Interviewer: The target is a universal stress protein from Kitasatospora, possibly one domain of it: MDRTAESRVVVGVDGSTASLAALRRAVLEAAVRGAVLVPLFAGQPSDRTACRLLDSALRSAVGGWPSELVIRPTVTAGPPGPALVAAVAGPDDLLVLGASGHRHWHPHGDHAVRHCRGHSPCPVLTVAGQP

The starting binder is a nanobody: QVQLQESGGGLVQAGDSLRLSCTTSGSTSHIKGMGWFRQAPGEEREFGASINSGGSTDYADSVKGRFTISRDNAKNTVYLQMNSLKAEDTAVYYCAASPLKRPRNVNLPLYWGQGTQVTVSS

Modelled complex:
Amino acid sequence: MDRTAESRVVVGVDGSTASLAALRRAVLEAAVRGAVLVPLFAGQPSDRTACRLLDSALRSAVGGWPSELVIRPTVTAGPPGPALVAAVAGPDDLLVLGASGHRHWHPHGDHAVRHCRGHSPCPVLTVAGQP
Amino acid sequence: QVQLQESGGGLVQAGDSLRLSCTTSGSTSHIKGMGWFRQAPGEEREFGASINSGGSTDYADSVKGRFTISRDNAKNTVYLQMNSLKAEDTAVYYCAASPLKRPRNVNLPLYWGQGTQVTVSS
């Protein structure tokens, strides 16, 4: 059976509280879907830095590396919105992002979220960093 | 849809033992971990214990050595044996189910029971 188009859950990770909440949600979504988890580190030029961030983020978000998931980190130099959209292929995938703090009372808090919603070929899920 | 039903709560004296049960039903193929969380009055819900589909267990430091989680797959039931109960163990105990094997964080379960009260009097 050729299932090379397995779905992906792509999540933006930058170490912020909002991105940790997003990572926690993305792990759960990937587990339920049987999807590959793709943590994406925009603006992280070194693989060593991305590996350290991912390890720290997974330990903080879910208590370690979940053995039941395939995790394929992606590092890119570009801005997060376009990078996230480029990492998904179609409607069976999922983009997960953290919202930037609690500025929802003010108009439009997060350019990456707006970019993804305007351009993504798949659903976009935003996760607040704090209640 | 997954349903979780707790039973076995009640009022006991300090030093007593109590056994909680949690029966699962519904579509459970994506569930890899089950556990017990608890919430004391005025406190946030906290992790107590978990058991995964392979039988591995995990405990909060506050209950290690006193509580034992186990499962009976034939009955779709997870148990929490609580020994040497203290007043500090007074809480509503919630059964929880997660697609992750070790759901130590209140945000990791997808399904929760309605809770069963455990009250430990001194």

Where do they meet?

Designer: On the target's helical residues R24, V27, L28, A31, V32 and S60 to V62, and its loop residues G63 and P66 to L69. Numbering is sequential along each chain, with no antibody scheme. The nanobody contributes H30 from CDR1 and P99, L100, K101, N107 and L108 from CDR3. Structures and binding changes alike come from a model's assessment of each interface, not from measurement.

Interviewer: Each candidate mutates the best nanobody so far, the reference. What does L108F do?

Designer: It brings a large predicted loss. Leucine rests against target R24 and V62, whereas with phenylalanine the nanobody has no reliable placement. The rigid ring may fit that space poorly.

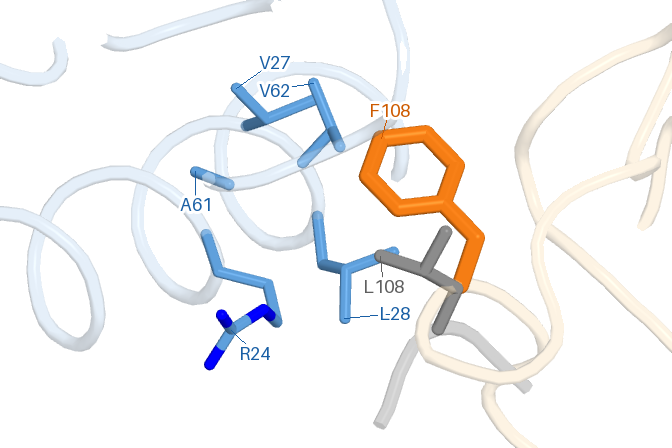
L108F beside target R24, L28 and V62, with the old side chain gray, the new orange and target residues blue. Here and below, any dashes link polar atoms that lie close in one sampled model; the discussion ignores those that don't recur across predictions.

Interviewer: And S98I+L100V+N105Q+N107H?

Designer: That is expected to be a much weaker binder. In the reference, L100 contacts target V27, L28 and E68, and N107 contacts target R24. Valine shortens one and histidine enlarges the other, but the resulting pose is too uncertain to show which mutation matters.

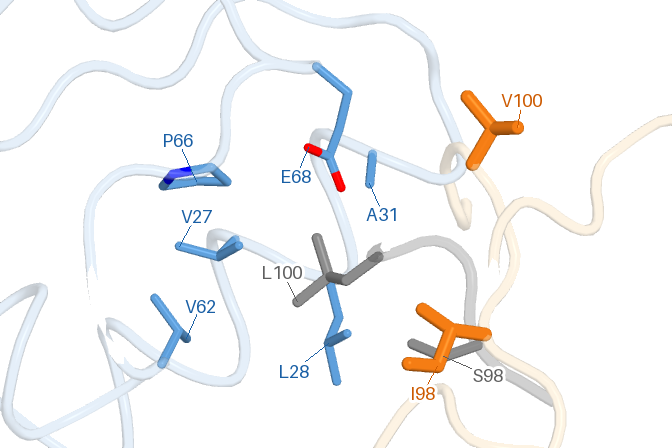
L100V and S98I laid onto the reference pose, near target V27, L28 and E68.

Interviewer: What about L100W+N105S+L108I+L110P?

Designer: It is predicted to bind far worse. Both main leucine contacts change, and proline constrains the backbone where L110 grazes target L28 and V32. No dependable arrangement emerges, so crowding by tryptophan is only one possibility.

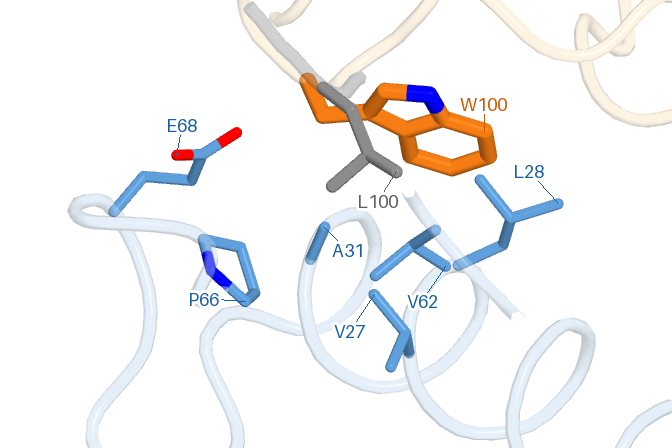
L100W overlaid on the reference pose, with target V27, L28 and E68.

Interviewer: L100P by itself?

Designer: A large predicted loss, with no trustworthy pose. Proline lacks leucine's reach toward target V27 and L28. It may also distort the adjacent K101, whose backbone hydrogen-bonds to target E68.

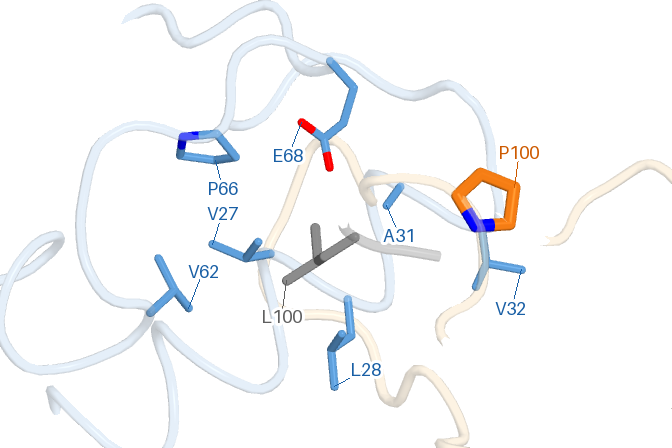
L100P placed on the reference pose, near target V27, L28 and E68.

Interviewer: How does P99M fare?

Designer: It is a far poorer predicted binder, and its position on the target is unresolved. Proline lies against target L28, A31 and V32. Methionine is also nonpolar, so proline's compact shape or backbone restraint probably matters.

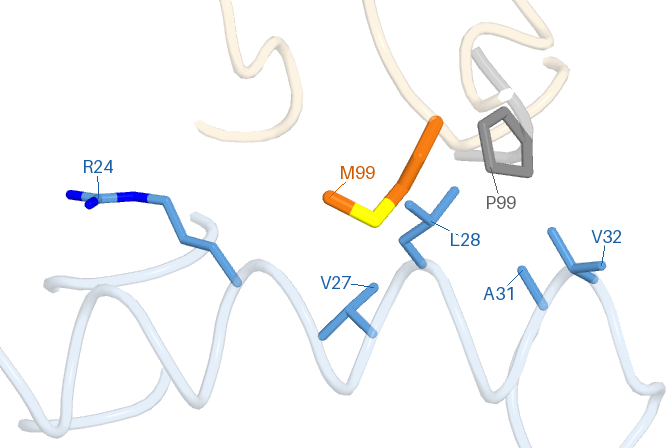
P99M beside target L28, A31 and V32.

Interviewer: Take P99A+N107I+L108P+L110I.

Designer: The predicted loss is large. This removes the proline ring from the target's hydrophobic patch and replaces both residues lying against target R24. The model cannot settle on a complex, and the effects cannot be separated.

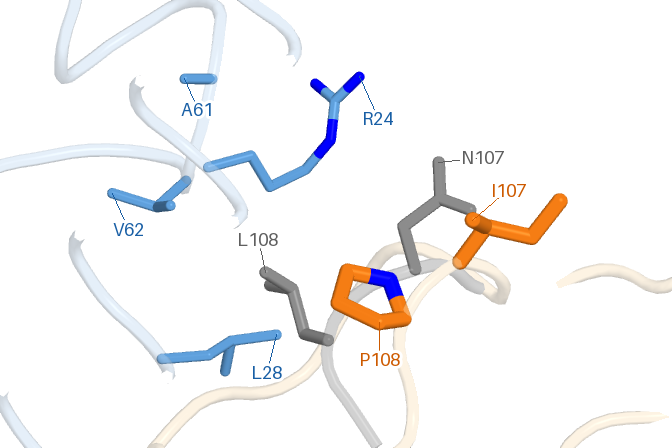
N107I and L108P overlaid on the reference pose, near target R24, A61 and V62.

Interviewer: What happens with H30L+K101Y+L108I+L110V?

Designer: It is expected to be a much weaker binder. H30 originally touches target V32, and K101 lies along target E68. Tyrosine gives up a positive charge near that acid, while isoleucine reshapes the contact with target V62. Either could hurt, but the new contacts are unclear.

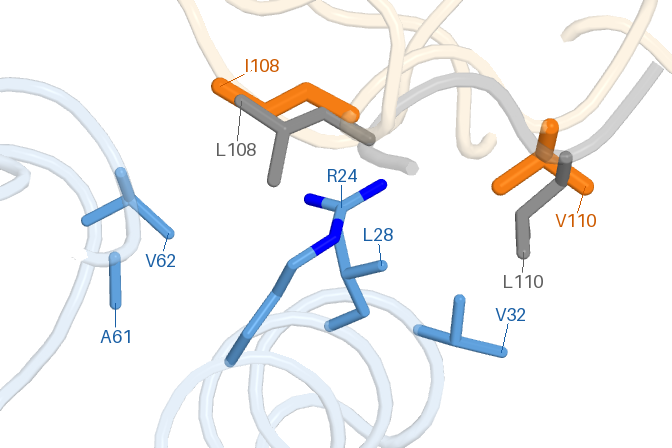
L108I and L110V with target R24, L28, V32 and V62.

Interviewer: And S98R+L100F+N105D+L110F?

Designer: Predicted binding is far worse, and the docking is uncertain. S98, L100 and L110 all border target L28, and all grow larger. Crowding is plausible, as is a cost for placing arginine beside a nonpolar surface.

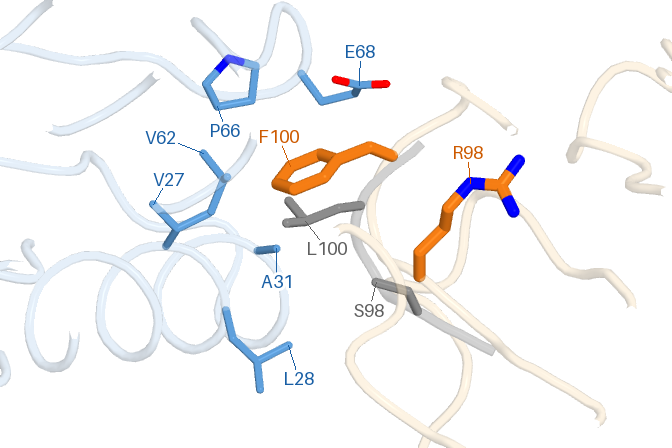
L100F and S98R near target V27, L28 and A31.

Interviewer: What of P99V+L100N+K101T+N107D?

Designer: A large predicted loss. Aspartate could in principle pair with target R24, but no credible pose supports that. Meanwhile, three consecutive residues spanning the target's hydrophobic patch and E68 are replaced, one trading leucine for a polar amide.

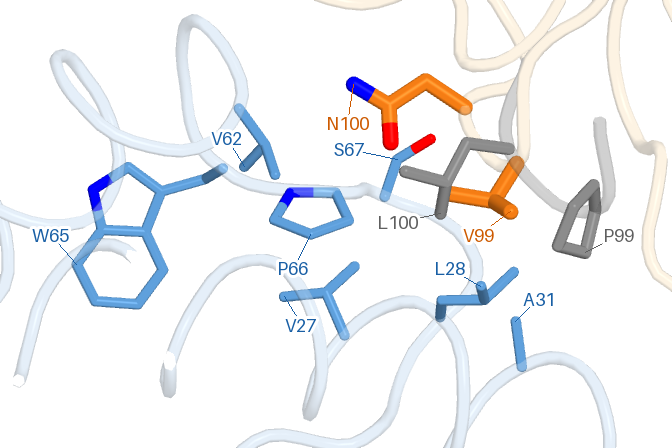
L100N and P99V with target V27, L28, A31 and P66.

Interviewer: P99I+N105R+L108F+L110F?

Designer: It is a poorer predicted binder. The loss is smaller than with L108F alone, although P99's contact with the target helix is altered too. With no firm placement, the contacts cannot explain that difference.

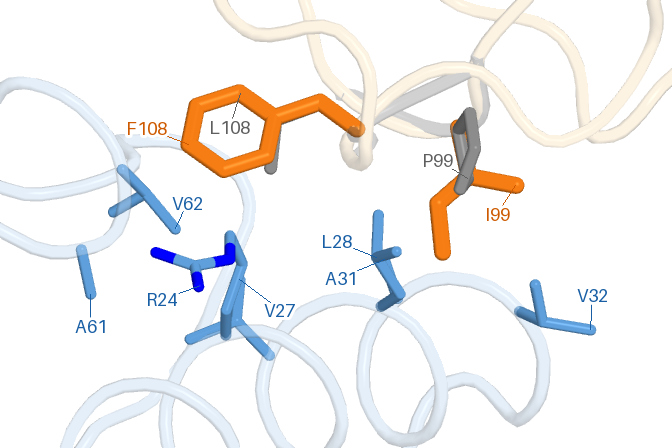
P99I and L108F laid onto the reference pose, near target R24, L28, V32 and V62.

Interviewer: What does L100G do?

Designer: It is predicted to bind far worse, without a well-defined complex. Glycine removes the side chain touching target V27, L28 and E68. Together with L100P, this suggests that leucine's nonpolar bulk helps seat the loop.

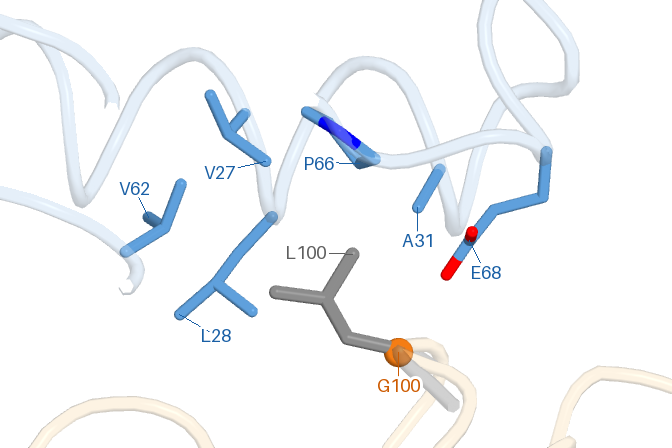
L100G superimposed on the reference pose, with target V27, L28 and E68.

Interviewer: How about P99L+L100N+K101Y+N107V?

Designer: The predicted loss is large. The stretch running from target L28 to E68 is rewritten, and valine removes a polar group beside target R24. Whatever replaces those contacts is not reliably modelled.

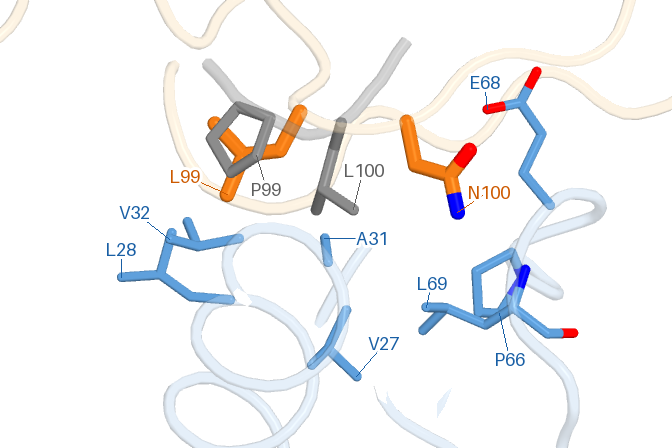
L100N and P99L near target V27, L28, V32 and E68.

Interviewer: And P99L+L100N+K101Y+L110F?

Designer: Also a far poorer predicted binder with a doubtful pose. N107 is retained beside target R24, which is not enough. The three mutations shared with the previous candidate are the likely cause, though none is isolated.

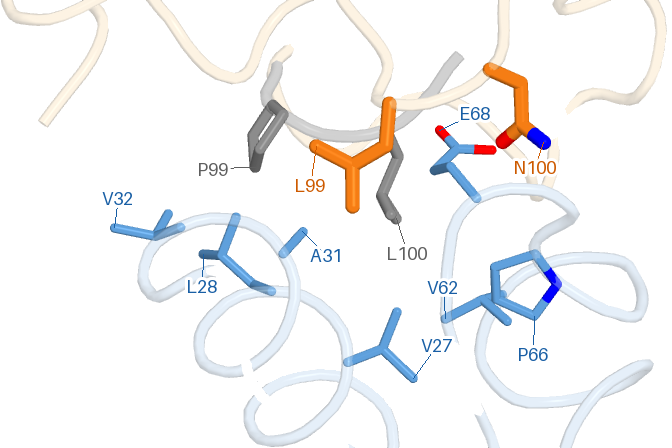
P99L and L100N with target L28, A31, V32 and E68.

Interviewer: What about P109G?

Designer: It gives a predicted gain and becomes the reference. Proline has no consistent target contact, and glycine only brushes target L28, so direct contact explains little. Glycine may instead let CDR3 settle differently. N105 now lies against target V62 and G63, while L108 keeps target V62 but no longer rests on R24.

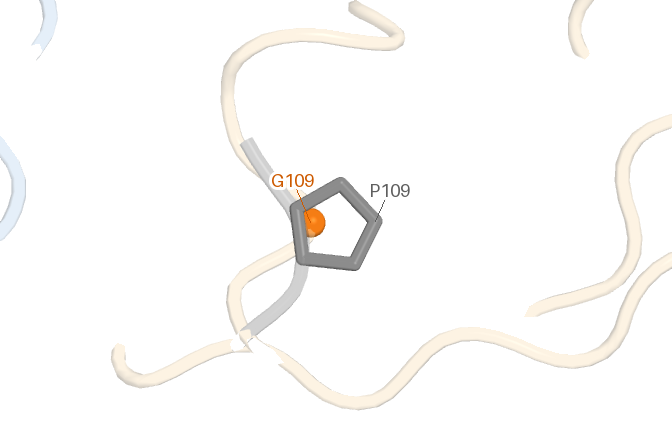
P109G, with no target residue close enough to be drawn.

Interviewer: On that reference, P99D+L108D+G109N+L110I?

Designer: It is expected to be a much weaker binder, with no convincing pose. Aspartates replace the residues covering target L28, A31, V32 and V62, and burying charge on such surfaces is usually costly. The new glycine is lost too.

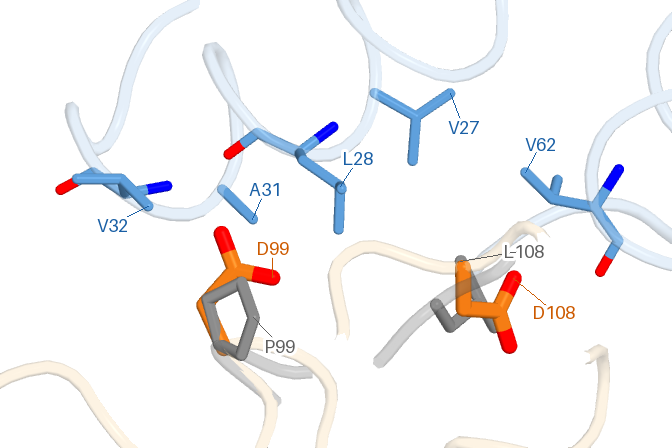
P99D and L108D overlaid on the reference pose, near target L28, A31, V32 and V62.

Interviewer: P99A+N105A+L108Y+L110M?

Designer: A large predicted loss. The alanines trim contacts with the target's hydrophobic patch and with its V62 and G63. Tyrosine puts a ring where phenylalanine fared poorly, but the uncertain placement leaves the cause open.

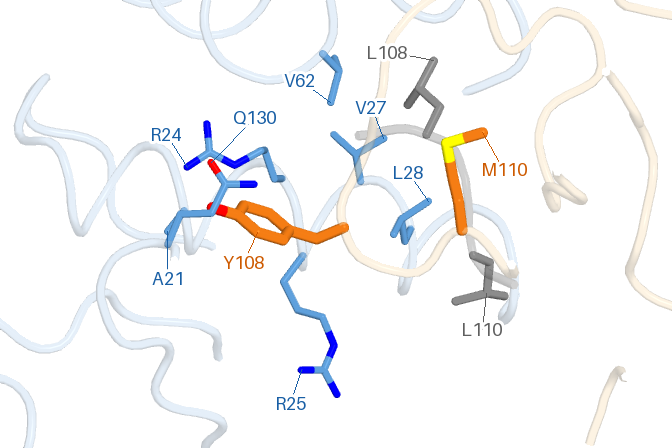
L108Y and L110M laid onto the reference pose, near target R24, L28 and V62.

Interviewer: What does N107G do?

Designer: Predicted binding is about unchanged, so the reference stays. Asparagine rests on target R24 and hydrogen-bonds to the target's A61 backbone, while glycine only skims target R24 and L28. The nanobody shifts. Its N105 now touches and hydrogen-bonds to target R24, its L100 trades target A31 for V27, and its H30 and P99 leave target V32. These changes may roughly cancel.

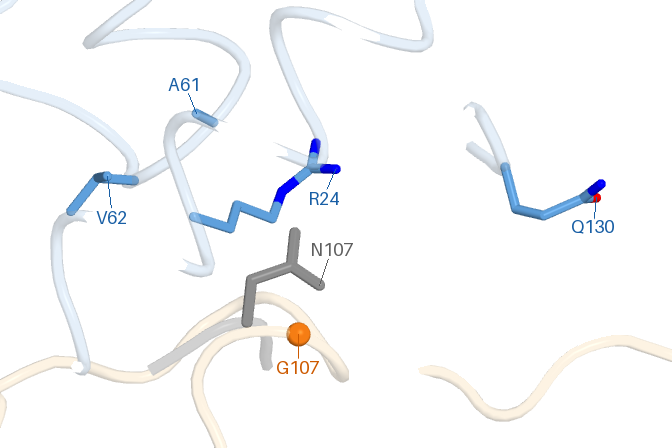
N107G beside target R24, A61 and V62.

Interviewer: And H30S+R102E+P103F+V106P?

Designer: A large predicted gain, making it the reference. S30 keeps the contact with target V32. R102 only grazed target E68, whereas E102 hydrogen-bonds to it through the backbone, so this is no charge attraction. Positions 103 and 106 make no steady target contact before or after, yet the backbones of N107 and G109 gain hydrogen bonds to target R24. That suggests a better-shaped loop, though no single mutation can take the credit.

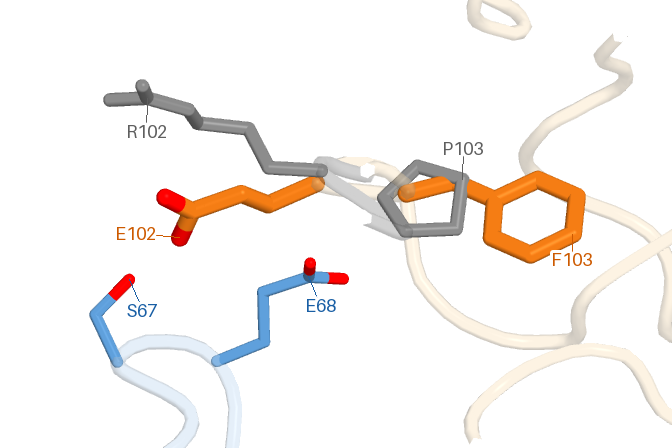
R102E and P103F near target S67 and E68.

Interviewer: Which design is best overall?

Designer: The one carrying H30S+R102E+P103F+V106P+P109G. It is predicted to bind far better than the start, with a confidently modelled interface: QVQLQESGGGLVQAGDSLRLSCTTSGSTSSIKGMGWFRQAPGEEREFGASINSGGSTDYADSVKGRFTISRDNAKNTVYLQMNSLKAEDTAVYYCAASPLKEFRNPNLGLYWGQGTQVTVSS

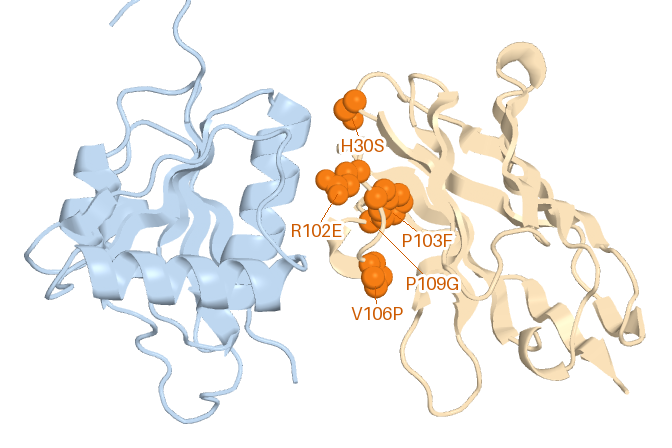
The final complex, with the target pale blue, the nanobody pale orange and side chains differing from the start as orange spheres.

Interviewer: What does this target want from a binder?

Designer: The predictions favor a compact nonpolar core on CDR3: P99 against target L28, A31 and V32, L100 against target A31 and E68, and L108 against target V62. Serine suffices at binder position 30, beside target V32.

Around that core they favor hydrogen bonds, largely through backbone. Binder K101 and E102 engage target E68, and binder N107 and G109 engage target R24. The nanobody's N105 and N107 also bond to the target backbone at V62 and A61 respectively, though N107's side chain appears dispensable.

They disfavor replacing P99, stripping L100 of its bulk, or putting an aromatic ring at 108. Both predicted gains leave those three residues intact and mostly change loop positions with little direct contact, such as glycine at 109.